Client: The target is a bacterial NodB homology domain-containing protein, with this sequence: MPNVVFTIDCEGAHHDRCYTPDYIKVFEAEFVPATWLVHVSLKDPSANTNLYYHEFVHKIPSWHEMGMKVNFENERGYVEDPKERANIIWLAKDTLKSHMIKVTAFRAGAFALLPSDIPYLEEIGIVVDSSVIPDADYKMFVDWHGAPHEPYHSDKSDLKKEGNNRVLHIPVATHNGQHGYLDSGFASLEPLFEANKDCGVICLGLRDYHDSVEDLQKTIRYFRDRGAHFTTLTQAASEHYEHHEALAGVR

The starting minibinder is: MDKVLKLPDDDQDEAEIFVQYVARNLGLDVSQKEVKKFVKKLYDKYDASLTYEEIAELLKEEFGK

Structure prediction before any mutation:
């Protein structure tokens, strides 16, 4: 019986429509919590406006989880330099703090997480990352093939290997090149759900600027009919940590 | 040969970041506004996976004068 986590990339401020209110209605009607990964952008000032937070972000019910998403870019484009990437992480944390949002969950935009990012994420209090897509054709910046499918602590030098980083990676569910974002639609994702039914955590994605409301309802009911437990990224990470301690008997 | 961008399935905003990165690596001076238009044309026209080299060729054709 899997733990299922819904994660929403909150980027709707610079798109024609934000579906956050519609997703809230579904989650509340179904009594399912989610992790809302709020995008902070150095490049797009609309993502950082008080209007976006007032109209959408602050209406997310408090029993859900708030997390952080950043694109590693500035006005000059994609950022590779570790120190510039660290600055983006710190500014994003400070922006969310200025909106009274504390975060422990993270996703890198375009799944472009690098080993050099981990110490800075850990320093600001991130305990769980969901930037890993282990069996996806998506590889514009990082090719995640070969990464674990189950929750894991990564290696300092190679995030696709187990190691001693304190952050826990909860990968987005994948199957045969597809990663589990509901904008692909329920029917397209059903084989992925079946392939991952025995995984400890099934992490799925939504984008708040994409209308996947019907697909979200279908997906919730699919997993509920199969006895799934619905949770958040940080809660799943906490439960994984407790289970690992119990099995090992040591820590 | 190695496909890096799947049209139209890959996220368009993320594709814009990547395409601008490829243009920069080619030494092309392309604005964000120009990249956005270019990527929109790709998403409107193609239902295909593209390699880095195919994207580079399309960028050179559009901007490489």
């Amino acid at each position: 019986m899997p733990n299922v986590v819904f994660t929403i990339d909150c980027e709707g401020a610079h798109h024609d429509r934000c579906y956050t209110p519609d997703y809230i209605k579904v989650f509340e009607a179904e009594f399912v919590p989610a992790t809302w990964l709020v995008h902070v952008s150095l490049k797009d000032p609309s993502a950082n406006t008080n209007l976006y937070y007032h109209e959408f972000v602050h209406k997310i019910p408090s029993w859900h989880e708030m997390g952080m998403k950043v694109n590693f870019e500035n006005e000059r484009g994609y950022v590779e330099d570790p120190k510039e990437r660290a600055n983006i992480i710190w500014l994003a944390k400070d922006t969310l703090k200025s909106h009274m949002i504390k975060v422990t969950a993270f996703r890198a935009g375009a799944f472009a997480l690098l080993p050099s990012d981990i110490p800075y994420l850990e320093e600001i209090g991130i305990v769980v990352d969901s930037s890993v897509i282990p069996d996806a054709d998506y590889k514009m910046f990082v090719d995640w093939h070969g990464a674990p499918h189950e929750p894991y602590h990564s290696d300092k030098s190679d995030l696709k290997k187990e190691g001693n980083n304190r952050v826990l990676h909860i990968p987005v569910a994948t199957h045969n090149g597809q990663h589990g974002y509901l904008d692909s639609g329920f029917a397209s994702l059903e084989p992925l759900f079946e392939a991952n039914k025995d995984c400890g955590v099934i992490c799925l994605g939504l984008r708040d600027y994409h209308d996947s409301v019907e697909d979200l309802q279908k997906t919730i009911r699919y997993f509920r009919d199969r006895g799934a437990h619905f949770t958040t990224l940080t809660q799943a990470a906490s439960e994984h940590y407790e289970h690992h301690e119990a099995l090992a008997g040591v820590r | 040969m190695d496909k890096v961008l799947k049209l139209p399935d890959d996220d368009q905003d993320e594709a814009e970041i990547f395409v601008q990165y490829v243009a920069r690596n080619l030494g092309l001076d392309v604005s964000q506004k120009e990249v956005k238009k270019f990527v929109k044309k790709l998403y409107d026209k193609y239902d295909a996976s593209l390699t880095y080299e195919e994207i580079a060729e399309l960028l050179k054709e559009e901007f490489g004068k």

Consultant: All structures and effects here come from computation, not experiment.

Client: In the first trial, would D11→E with Q32→W be expected to raise or lower binding relative to the starting template?

Consultant: Neither; binding likely stays about the same. The longer E11, in a binder loop, keeps the salt bridge to target R207 and hydrogen bond to Y209. It adds a hydrogen bond to H210 but nears the like-charged D183, which may offset that. In the binder's second helix, W32 rests against target K43 as glutamine did.

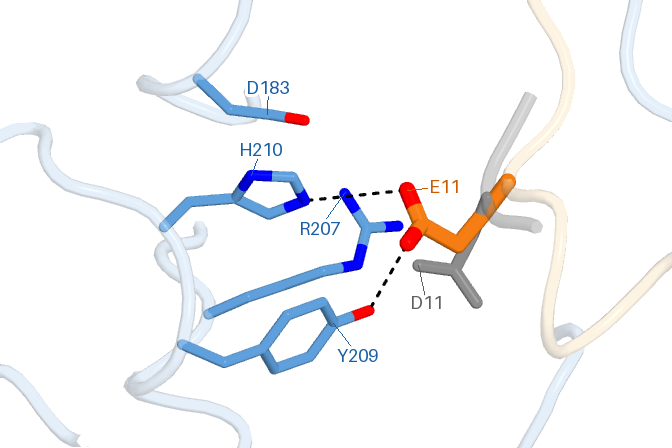
D11→E near target D183, R207, Y209 and H210, with the old side chain gray, the new orange and target residues blue. Here and below, any dashes link polar atoms that lie close in one sampled model; some don't hold up in repeat predictions, and the text doesn't count them.

Client: The V4→I, Y21→H variant and the template bind about equally. True or false?

Consultant: False; the variant is predicted to bind far worse, with no reliable pose. Binder V4, on the strand, only grazes target K139 and M140. Y21, in the first helix, lies against target Y78, E80 and F141 and hydrogen-bonds to E80. Histidine may be too short for that role, though either mutation could be responsible.

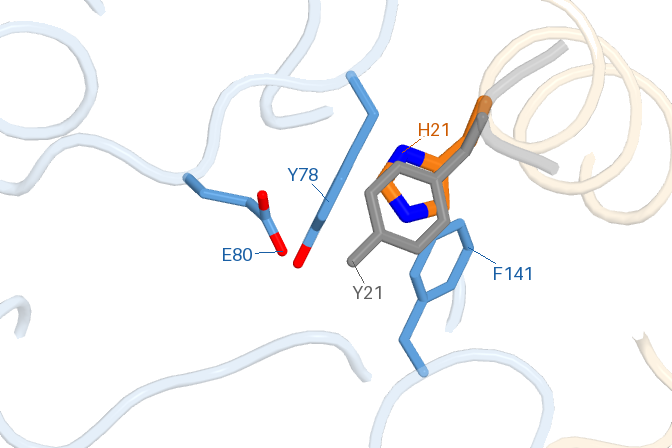
Y21→H beside target Y78, E80 and F141.

Client: Would F18→H with R24→A make a stronger or weaker candidate?

Consultant: Much weaker, it seems; the model cannot place it with confidence. In the first helix, F18 covers target M140 and F141, while R24 pairs with E80 and hydrogen-bonds to the backbone of R76 and Y78. Histidine is more polar than phenylalanine and alanine cannot form those bonds, so both are plausible causes.

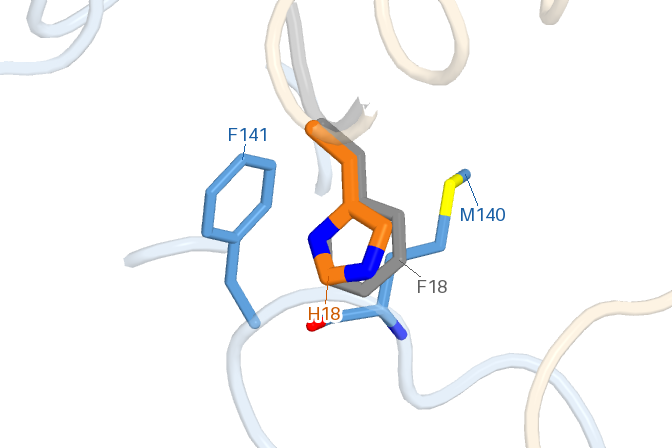
F18→H, overlaid on the template's pose, with target M140 and F141.

Client: If the template acquires V4→I and L5→I, which way would binding move?

Consultant: Sharply downward, most likely, with no dependable pose. Binder L5 sits against target M140, and isoleucine's branch near the backbone might spoil that fit. However, V4→I appears in both unfavorable variants involving the strand, so it is equally suspect.

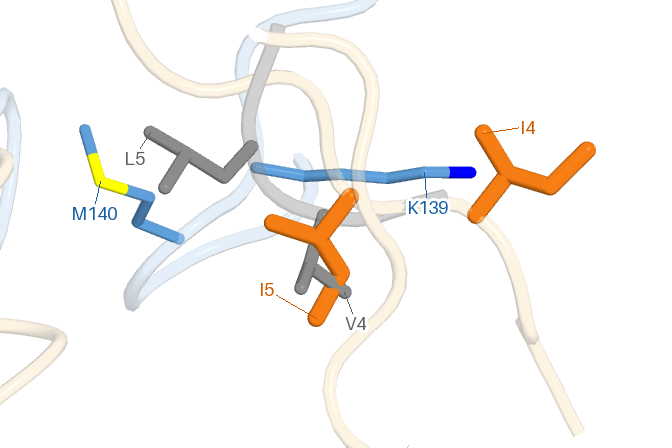
V4→I and L5→I, overlaid on the template's pose, with target K139 and M140.

Client: Is F18→L with Q20→N enhancing, neutral or detrimental to affinity?

Consultant: Strongly detrimental, by prediction, and no convincing complex emerges. Binder Q20 only brushes target K43 and G77, so I suspect the loss of F18. Leucine is hydrophobic but lacks a flat ring to lay over target M140 and F141.

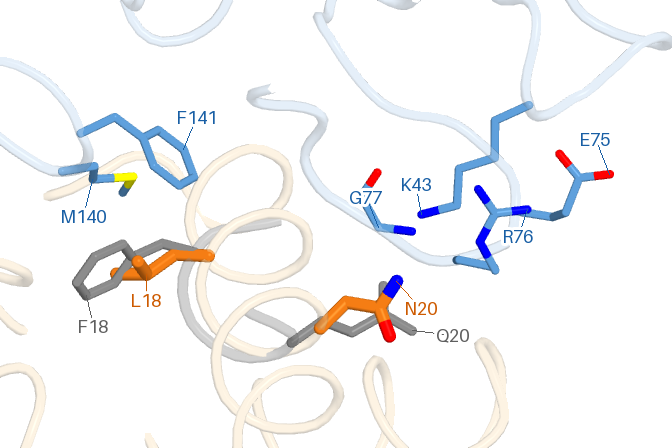
F18→L and Q20→N with target K43, E75, R76, G77, M140 and F141.

Client: Would I17→L be expected to raise or lower binding?

Consultant: Lower it, most likely. In the first helix, I17 nestles among target N71, E73, Y78 and F141. Leucine trades N71 for G77, and binder D11 loses its salt bridge to target R207. Shape evidently matters here, since the two side chains are equal in size.

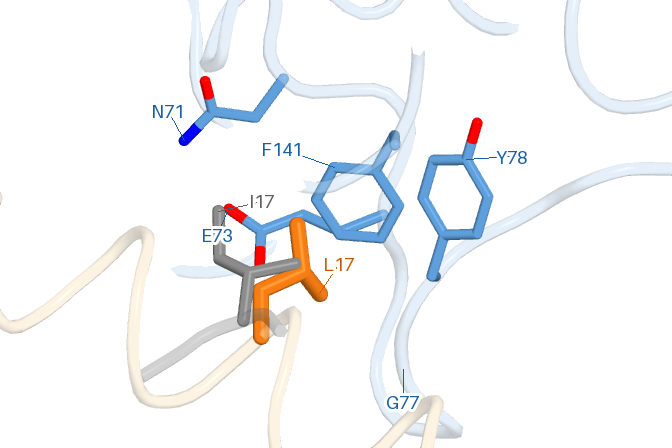
I17→L among target N71, E73, G77, Y78 and F141.

Client: True or false: the K3→V, F18→V variant binds about as well as the template?

Consultant: False; it is predicted to bind far worse and has no trustworthy pose. The binder's loop residue K3 hardly reaches target K139, while valine at 18 would cover much less of M140 and F141. Every F18 replacement has fared badly, which suggests phenylalanine matters, although each came with another mutation.

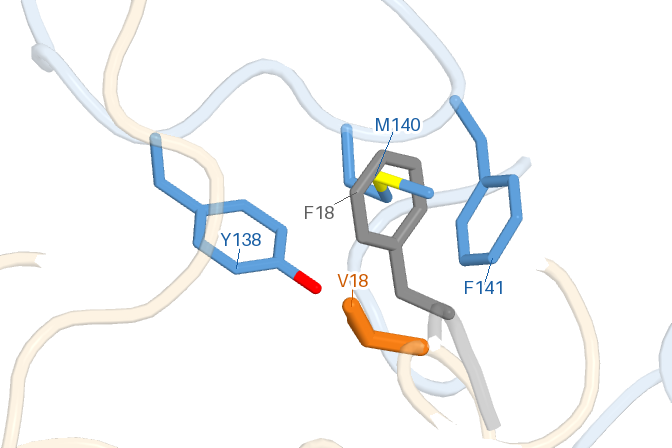
F18→V near target Y138, M140 and F141.

Client: Is the D10→N, A15→L variant a stronger or weaker candidate?

Consultant: Weaker, it seems. Binder N10 keeps the loop against target Y138 and M140, and L15 makes fuller contact with M140 than alanine did. Yet binder E14 loses its salt bridge to target R207, and binder D13 and R24 lose hydrogen bonds to target H15 and R76. Added bulk may be shifting the helix.

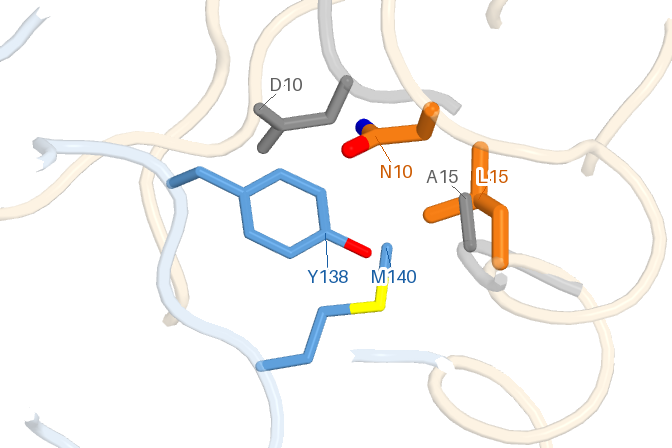
D10→N and A15→L beside target Y138 and M140.

Client: Suppose the template takes Q12→I and Q32→L. Where would binding go?

Consultant: Far downward, most likely, with no credible pose. Binder Q12 has no consistent target contact, and Q32 lies against target K43, where tryptophan was tolerated. The contacts don't explain this result.

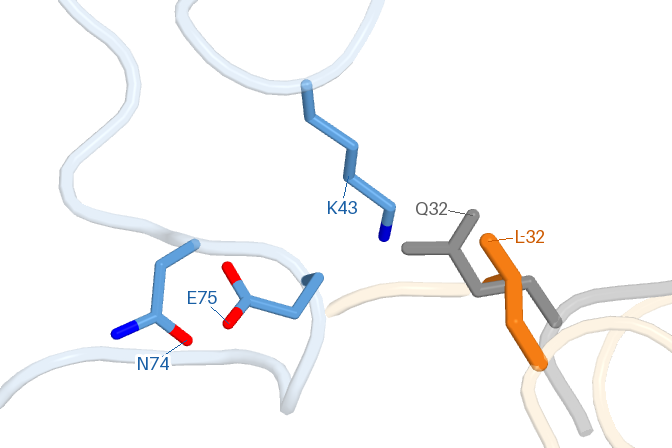
Q32→L near target K43, N74 and E75.

Client: How would you classify R24→Y: enhancing, neutral or detrimental?

Consultant: Strongly detrimental in the model, which finds no secure pose, and here one mutation is responsible. Tyrosine cannot form the salt bridge to target E80 and is poorly suited to arginine's backbone bonds with R76 and Y78. That fits the R24→A variant too, suggesting this site wants a long, positive hydrogen-bond donor.

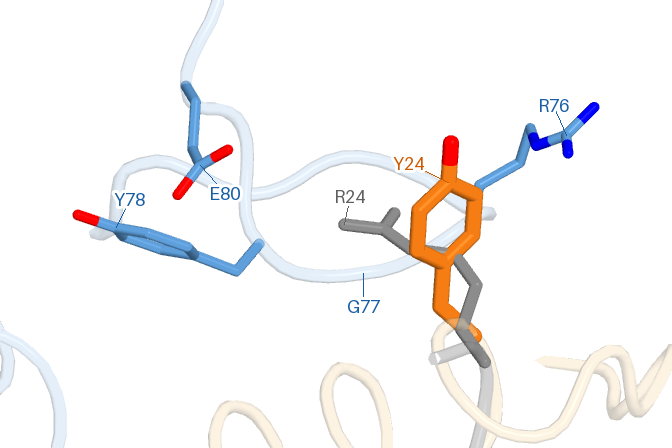
R24→Y beside target R76, G77, Y78 and E80.

Client: Would D11→E with E14→Q be expected to raise or lower binding?

Consultant: Lower it greatly, most likely. Binder E11 behaves much as before, which points toward position 14 in the first helix. There, glutamate forms salt bridges with target K69 and R207 and hydrogen bonds with Y138 and the A110 backbone. Neutral glutamine loses them all and merely rests on A110 and M140.

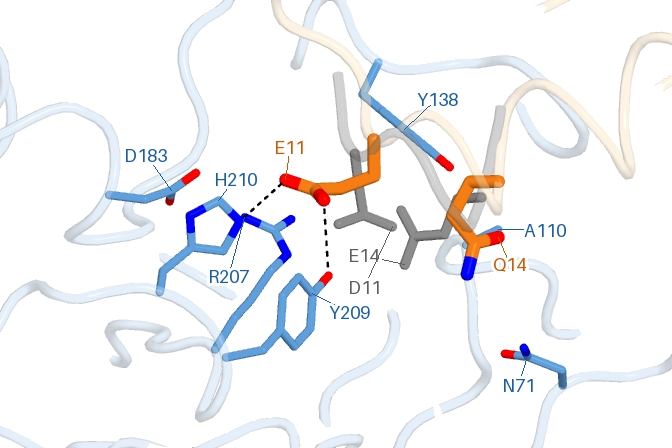
E14→Q and D11→E with target N71, A110, Y138, D183, R207, Y209 and H210.

Client: The K3→R, E14→D variant and the template bind about equally. True or false?

Consultant: False; the variant is predicted to bind better and becomes the template. Binder D14 gives up the salt bridges but keeps the hydrogen bond to target Y138, and being shorter, it stays clear of the target's acidic D9 and E11. Binder R3 now lies on target M140, and binder M1 settles against F141, V142 and D143. Either mutation could supply the gain.

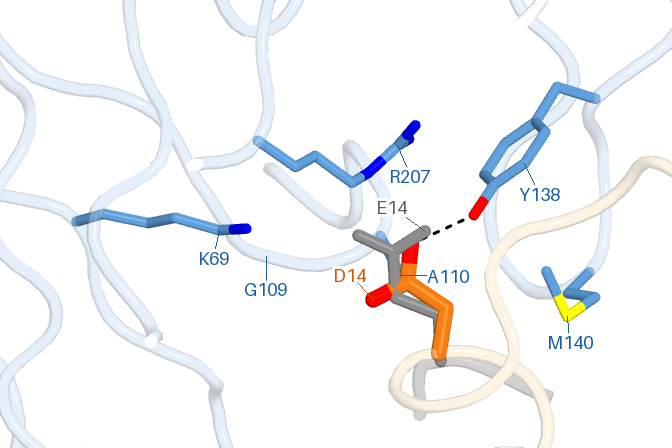
E14→D among target K69, G109, A110, Y138, M140 and R207.

Client: Would I17→M give a stronger or weaker candidate?

Consultant: Stronger, it seems, so it joins the template. Methionine touches the same target residues as isoleucine: N71, E73, Y78 and F141. Its flexible, unbranched chain may fit them more snugly, whereas leucine lost N71.

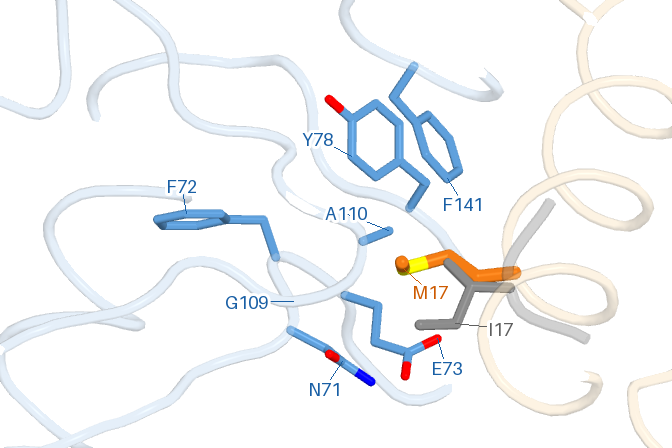
I17→M among target N71, F72, E73, Y78, G109, A110 and F141.

Client: If the template acquires D10→H and D11→E, which way would binding move?

Consultant: Probably nowhere, so the template stays. Binder H10 remains against target Y138 and M140 and adds a hydrogen bond to the D137 backbone. Binder E11 again reaches target H210 while approaching D183. The extra bonds bring no clear predicted benefit.

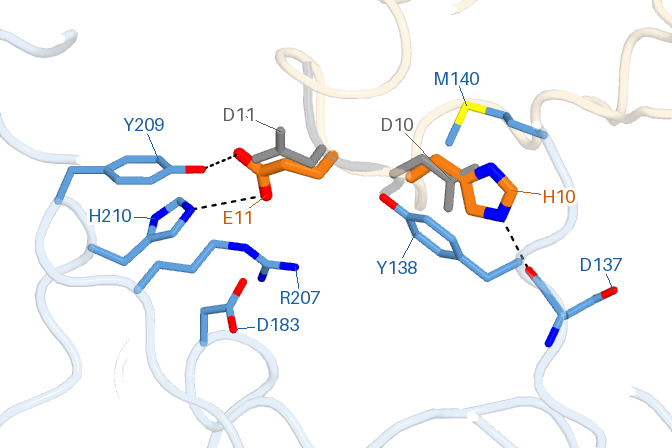
D11→E and D10→H with target D137, Y138, M140, D183, R207, Y209 and H210.

Client: Is D14→L enhancing, neutral or detrimental?

Consultant: Strongly detrimental, as predicted. Leucine still touches target A110 and M140 but cannot hydrogen-bond to Y138, and binder L5 and D13 lose contacts with target M140 and H15. Glutamine also lacked the Y138 bond, while both acids make it, so this site appears to want a carboxylate.

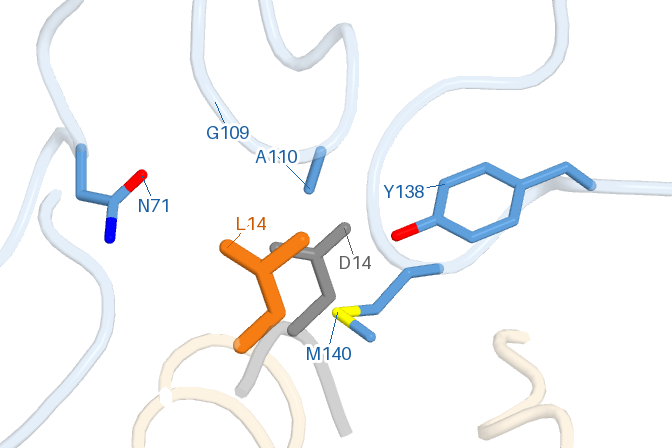
D14→L among target N71, G109, A110, Y138 and M140.

Client: Would V4→T with D10→A be expected to raise or lower binding?

Consultant: Raise it, most likely, and both mutations are kept. Binder T4 retains the backbone hydrogen bond to target K139 that valine makes in the template, while A10 only skims Y138 and M140. New hydrogen bonds link binder R3 to the target's M140 backbone, binder D11's backbone to Y138, and binder Q20 to K43. A smaller residue at 10 may let the loop settle, but the two mutations cannot be separated.

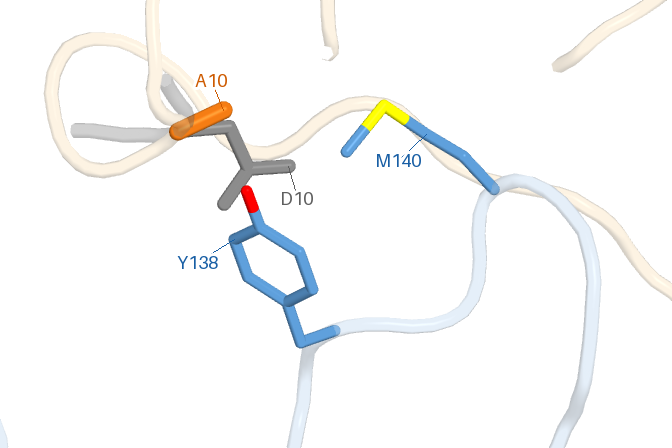
D10→A beside target Y138 and M140.

Client: Which design is best overall?

Consultant: The one carrying K3→R, V4→T, D10→A, E14→D and I17→M, which has a confident modelled interface and is predicted to bind far better than the start: MDRTLKLPDADQDDAEMFVQYVARNLGLDVSQKEVKKFVKKLYDKYDASLTYEEIAELLKEEFGK

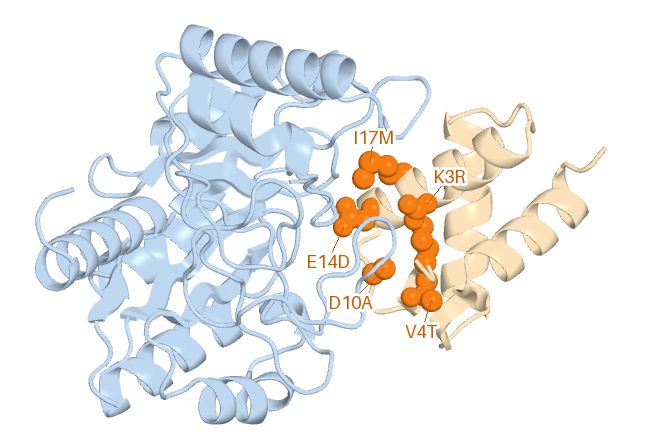
The final complex, with the target pale blue, the binder pale orange and side chains that differ from the start as orange spheres.

Client: What does this target want from a binder?

Consultant: The predictions favor a first helix that presents aspartate at 14 to target Y138, methionine at 17 to N71, E73, Y78 and F141, and arginine at 24 to the backbone of R76 and Y78. With less direct evidence, they favor keeping F18 over target M140 and F141, and Y21 against Y78 and E80. Binder position 11 pairs with target R207 as either acid, and the binder's N-terminal stretch, including R3, T4 and L5, runs along target K139 and M140.

They argue against glutamine or leucine at 14, leucine at 17, and replacing R24. Isoleucine at 4 or 5, smaller residues at 18 or 21, leucine at 15, and isoleucine at 12 with leucine at 32 also look risky, though these appeared only in paired mutations.